Client: The target is the VapC45 PIN like domain-containing protein from Cyanophyceae: MSKQGDVVFFIDWSISQRSVPDALRLAGATVETHLDHFPPETADVDWLPAVSERGWIVLTKDEAIGRRPNEVAAIARSGARVFILASGNLTREQMANVFVATREKLEKFAQSNPAPFIAKVYKDGKILLWRNRTQLLKIVRQPGL

The starting minibinder is: DALARRMRRFTRRLLTPELRAEFVRVFARGVAEAEERREAQGFGQEDPMSNPALYRLFQRLLRGFMAEHGIPAELAADLDQ

Backbone model:
Amino acid sequence: MSKQGDVVFFIDWSISQRSVPDALRLAGATVETHLDHFPPETADVDWLPAVSERGWIVLTKDEAIGRRPNEVAAIARSGARVFILASGNLTREQMANVFVATREKLEKFAQSNPAPFIAKVYKDGKILLWRNRTQLLKIVRQPGL
Amino acid sequence: DALARRMRRFTRRLLTPELRAEFVRVFARGVAEAEERREAQGFGQEDPMSNPALYRLFQRLLRGFMAEHGIPAELAADLDQ
């Protein structure tokens, strides 16, 4: 039996809604998917708070989520923990293999780094912090409010 | 989910940790191929992404994997149940 109380991963629409979740589940991870919870056209700014409120850790390959101001602000305000698969041109099989191989590292990283954060995951298994809590909280601190 | 828990029970009982990691890769490949077929062709006689279809894929892949690694098939006689 996999460890009880492990984190819940949320697989966003940019990643496979079947092969990646099913492989992670076979490996022992607890996984929720965009498909099961939101219409495909749901904007990132809308599902990010909902997912973060449930404590789910986001897996995505959409690097723009960490660059677009509205999405970054939503991550910061909601306290989201986001992992971006930063390696390009991966097949669904390859994405599944990367996430399965890094699953325990991702869990440990999320336990060791205060929310919110954005980190990059690479196909060789490296995980690099991209935007930390301090950087993200500065973004949502509004002048004059 | 119930299907994932059932599949894990078989792999945990039948495979060493190293072989389980290898089998997860085999399974991911099989599911990815089924997902790609669904997108390219739509559903044929059955939905390759349904839970029954996923379980049948799992059964086929696990039996083949066991045979390849010399694991006796009778150890999984209950796989069809």

Consultant: All structures here, and all judgments of whether binding rises, falls or holds, are computed rather than measured.

Client: Binder L54, in helix 3, grazes target R18 and D22. Does L54I make the binder stickier?

Consultant: Yes, it is predicted to be stickier, and this becomes the working design. I54 grazes the same residues and a few contacts elsewhere disappear, so the contacts don't explain the gain.

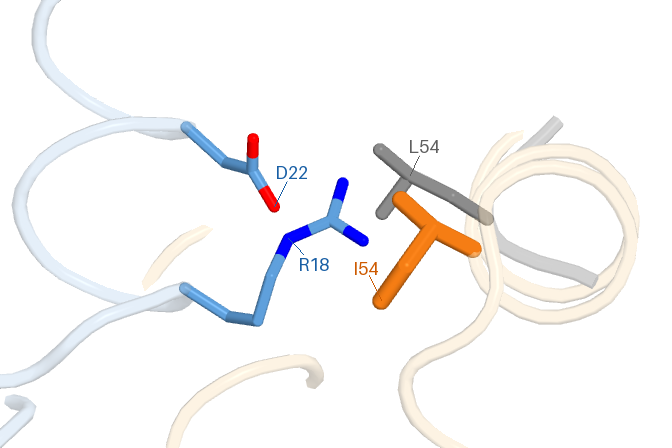
L54I near target R18 and D22, with old side chains gray, new ones orange and target residues blue. Here and below, any dashes link polar atoms that lie close in one sampled model; only those that persist from model to model count as bonds in the text.

Client: Binder L3 brushes target R18, while in helix 2, R29 rests on E93 and A32 on R92 and E93. What would you expect from L3N, R29G and A32L?

Consultant: Expect much weaker binding, with no reliable placement on the target. Glycine may loosen the helix, or leucine may crowd alanine's space.

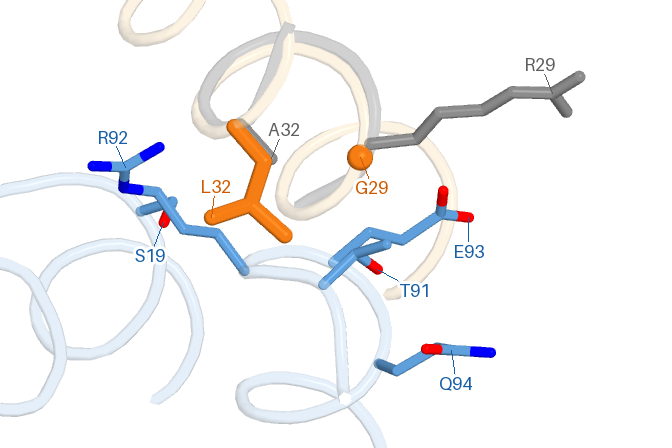
A32L and R29G overlaid on the working design, near target R92 and E93.

Client: Binder A4 meets target R25, A28 lightly touches S19, A23, A96 and N97, and R29 meets E93. Do A4M, A28N and R29L leave affinity intact?

Consultant: No, predicted affinity drops sharply, and the docking is uncertain. Asparagine may be too large for position 28, and leucine gives up a positive charge beside acidic E93.

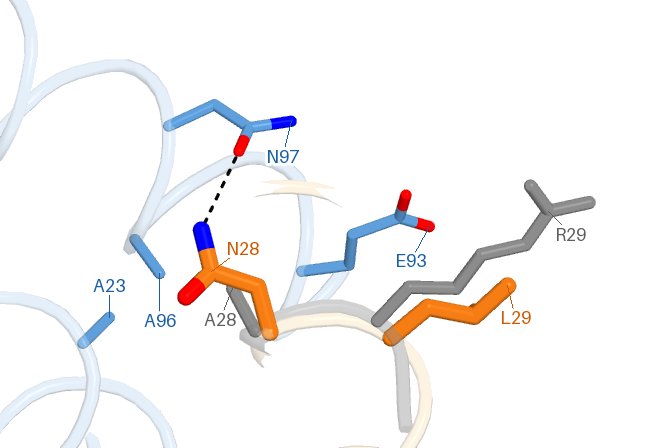
A28N and R29L near target A23, E93, A96 and N97.

Client: Binder D1 salt-bridges target R25, F23 lies against L26, and E35 hydrogen-bonds to Q17 and S19 and salt-bridges R92. Might D1G, F23L and E35K bind more poorly?

Consultant: Yes, far poorer binding is expected, with no convincing complex. Lysine probably repels R92, though the other mutations may contribute.

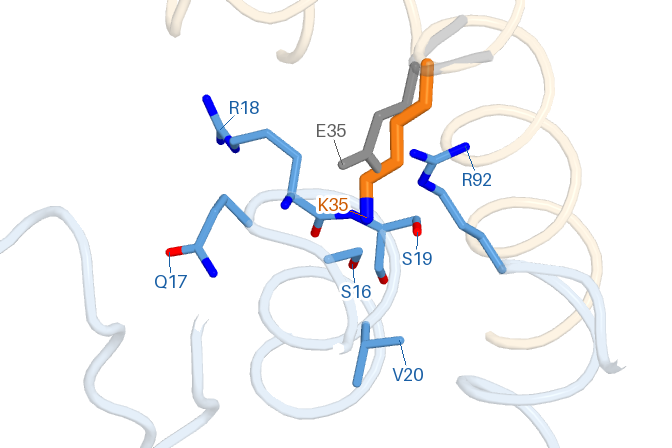
E35K overlaid on the working design, near target Q17, S19 and R92.

Client: Binder M49, in a loop, lies against target R18 and hydrogen-bonds to it through its own backbone. Is the effect of M49V, with R29Q and E35A at the E93 and R92 contacts, positive, negative or null?

Consultant: Strongly negative, in the prediction. The binder shifts, Q29 and V49 make no lasting contact, and A35 only grazes R92. Removing two charges that complement the target is a plausible cause.

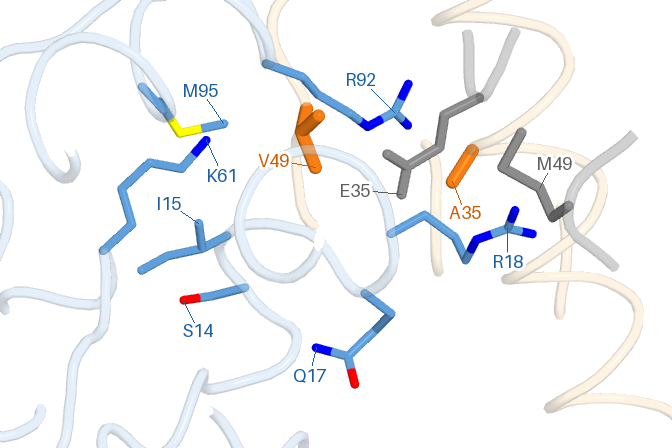
E35A and M49V near target Q17, R18 and R92.

Client: Binder N51, in helix 3, hydrogen-bonds to target R18, and E35 holds Q17, S19 and R92. Do E35Q and N51D make it stickier?

Consultant: Yes, stickier by prediction, so both enter the working design. Q35 merely rests on R92, but D51 forms a salt bridge with R18. Binder F27 also gains target A23, and binder Q45 reaches W13. The new charge pair may outweigh the lost one.

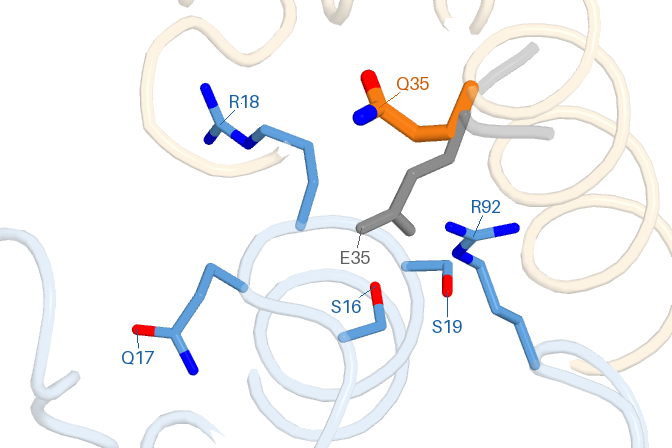
E35Q near target Q17, S19 and R92.

Client: Binder A28 skims target S19, A23, A96 and N97, A32 sits against R92 and E93, and E36 brushes R92. What would you expect from A28G, A32V and E36R?

Consultant: Expect far weaker binding, with no dependable docking. Glycine and valine both favor helices less than alanine, and R36 may repel R92.

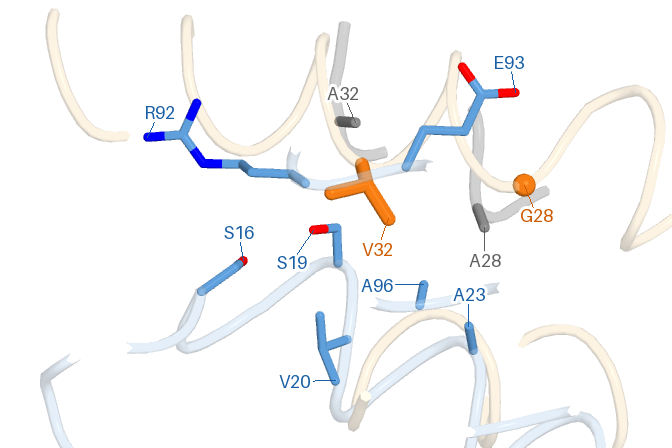
A32V and A28G overlaid on the working design, near target A23, R92, E93 and A96.

Client: Binder L3 brushes target R18, R8 touches L26 and hydrogen-bonds to R25's backbone, and F27 covers D22, A23 and L26. Do L3P, R8K and F27D preserve affinity?

Consultant: No, computed affinity falls steeply, and the binder finds no clear position. Aspartate replaces a hydrophobic ring with a negative charge beside acidic D22, a likely penalty. Proline may also disturb helix 1.

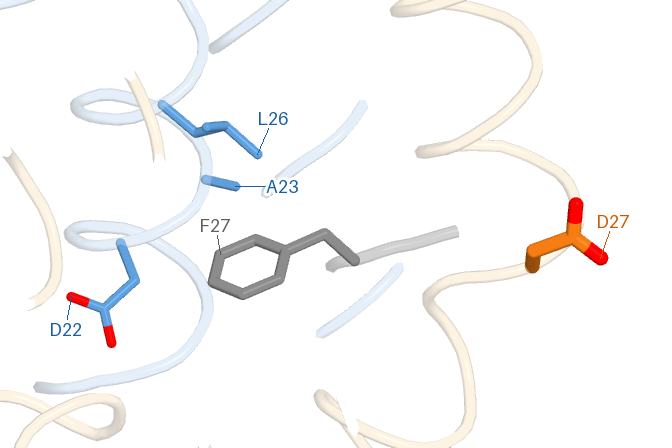
F27D overlaid on the working design, near target D22, A23 and L26.

Client: Binder Q35 rests on target R92, Q41 has no stable contact, and M49 holds R18. Might Q35E, Q41A and M49V bind more poorly?

Consultant: No, they should bind better, by prediction, and all join the working design. E35 regains the R92 salt bridge and hydrogen-bonds to S16, S19 and the backbone of R18 and S19. A41 stays clear, and V49 keeps methionine's contacts. Having both E35 and D51 paired with arginines plausibly explains the gain.

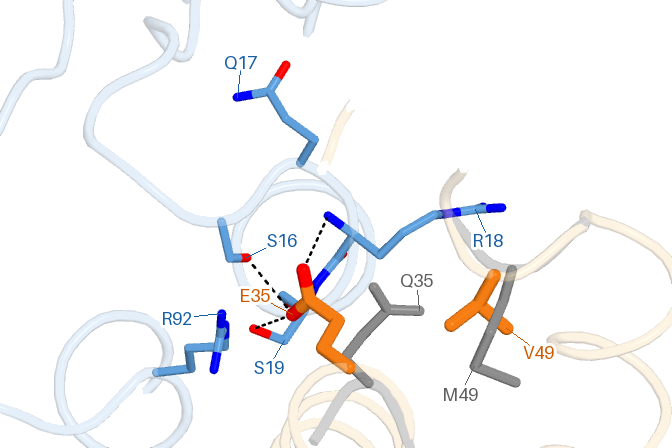
Q35E and M49V near target S16, R18, S19 and R92.

Client: Binder L3 grazes target R18, V49 holds it, and R29 meets E93. Is the effect of L3N, R29Y and V49D positive, negative or null?

Consultant: The modelled effect is strongly negative, leaving no trustworthy placement. Losing the charge at 29 or the nonpolar packing at 49 could be responsible.

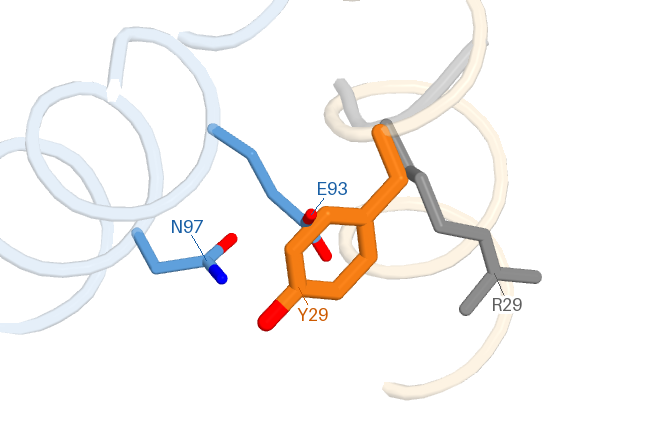
R29Y overlaid on the working design, near target E93 and N97.

Client: Does L3I alone, at that glancing contact with target R18, make the binder stickier?

Consultant: No, it is predicted to be about equally sticky, so L3 stays. Isoleucine, similarly hydrophobic, touches R18 just as lightly.

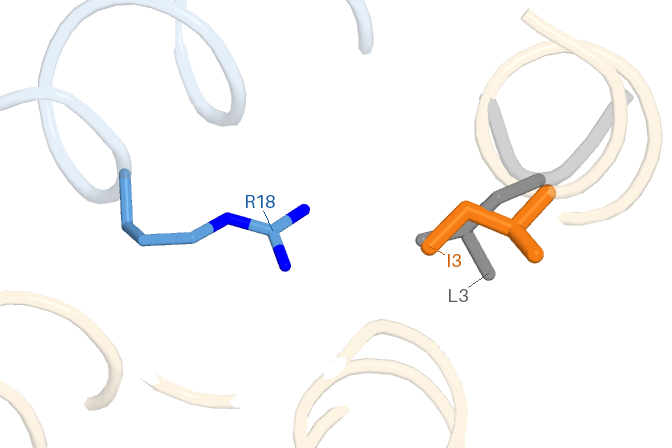
L3I near target R18.

Client: Binder Q45, in the loop, touches target W13 and Q17 and hydrogen-bonds to W13's backbone. R38 and A53 have no lasting contacts. What would you expect from R38A, Q45P and A53D?

Consultant: Expect roughly unchanged binding, so none is kept. A38 and D53 remain off the target, and P45 retains only the packing on W13, suggesting the hydrogen bond is dispensable.

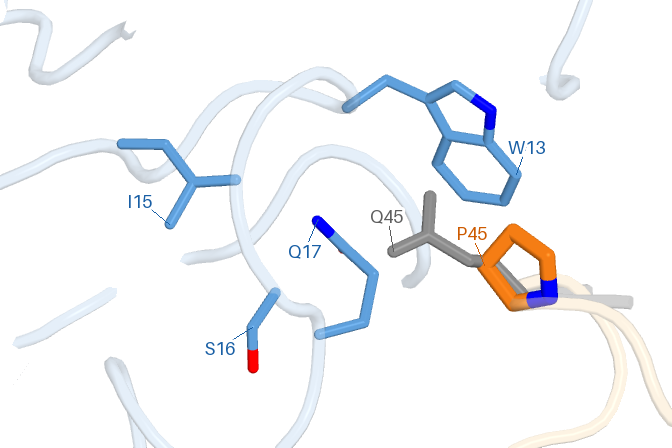
Q45P near target W13 and Q17.

Client: Does L3Y, putting a ring where leucine brushes target R18, leave affinity intact?

Consultant: Yes, predicted affinity is intact, and the working design stands. Y3 makes no consistent contact. Binder S50 gains a backbone hydrogen bond to R18, while F27 and V49 lose some packing. Position 3 seems peripheral.

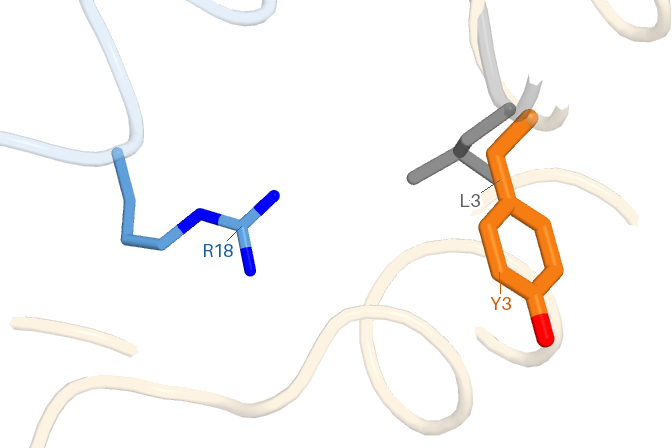
L3Y near target R18.

Client: Binder R12 grazes target G28, F27 covers D22, A23 and L26, and R29 meets E93. Might R12K, F27W and R29P bind more poorly?

Consultant: Yes, much poorer binding is expected. K12 loses contact, and W27 hydrogen-bonds to D22's backbone but loses A23, as does binder V24. P29 still touches E93, yet proline probably distorts helix 2, and the larger ring may fit badly.

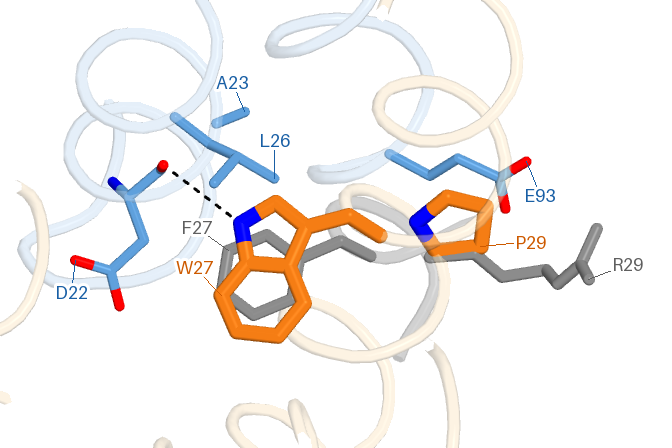
F27W and R29P near target D22, A23, L26 and E93.

Client: Binder R8 hydrogen-bonds to target R25's backbone and touches L26. Is R8K alone positive, negative or null?

Consultant: Essentially null, as computed, so R8 remains. Lysine keeps the L26 packing without the hydrogen bond, which therefore seems optional. That points to F27D or L3P in the earlier variant containing R8K.

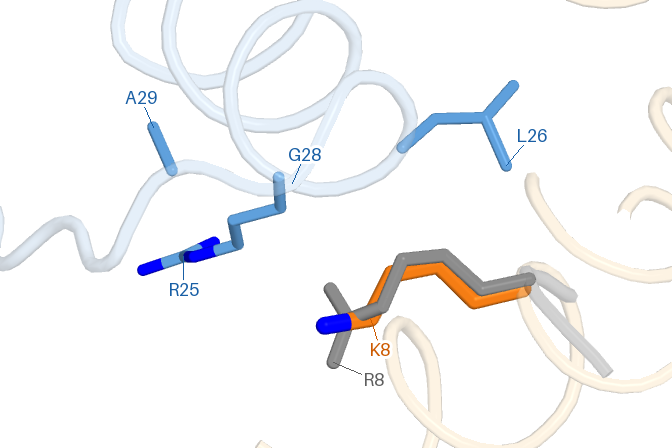
R8K near target R25 and L26.

Client: Binder D1 salt-bridges target R25, and loop residue P48 touches R18 and L35. Do D1E and P48A make it stickier?

Consultant: No, predicted stickiness is about the same, and neither is kept. E1 only grazes R25, A48 loses L35, and V49 loses its packing on R18. These contacts apparently contribute little.

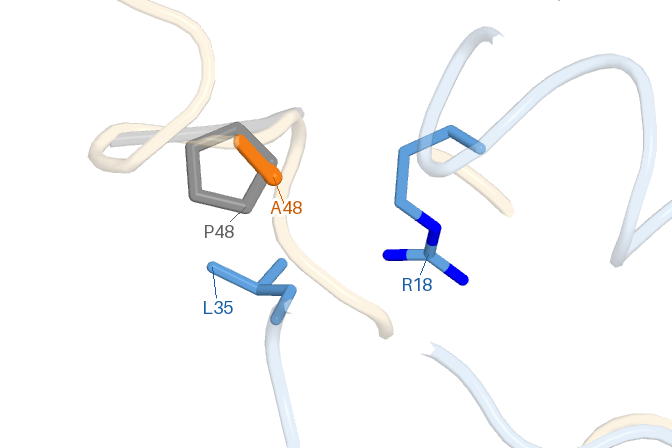
P48A near target R18 and L35.

Client: Which design is best overall?

Consultant: The working design with Q41A, M49V, N51D and L54I, and E35 restored. It is predicted to bind far better than the start, with a confidently modelled interface: DALARRMRRFTRRLLTPELRAEFVRVFARGVAEAEERREAAGFGQEDPVSDPAIYRLFQRLLRGFMAEHGIPAELAADLDQ

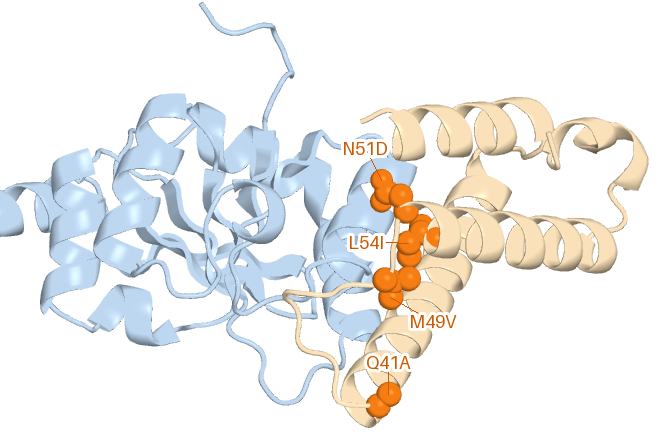
The final complex, target pale blue and binder pale orange, with side chains that differ from the start as orange spheres.

Client: What does this target want from a binder?

Consultant: The predictions favor acids facing its arginines: binder E35 and E39 at target R92, and D51 at R18, which V49's backbone also holds. They favor hydrophobic F23, V24 and F27 over the patch around target A23 and L26, and probably small alanines at binder positions 28 and 32.

They also favor keeping binder R29 beside target E93. Every variant replacing it fares far worse, though each carries other mutations too. Binder positions 3, 8, 45 and 48 tolerate some change. With the same caution about combined mutations, avoid positive charge near target R92, an acid at binder position 27, and glycine or proline along helix 2's binding face.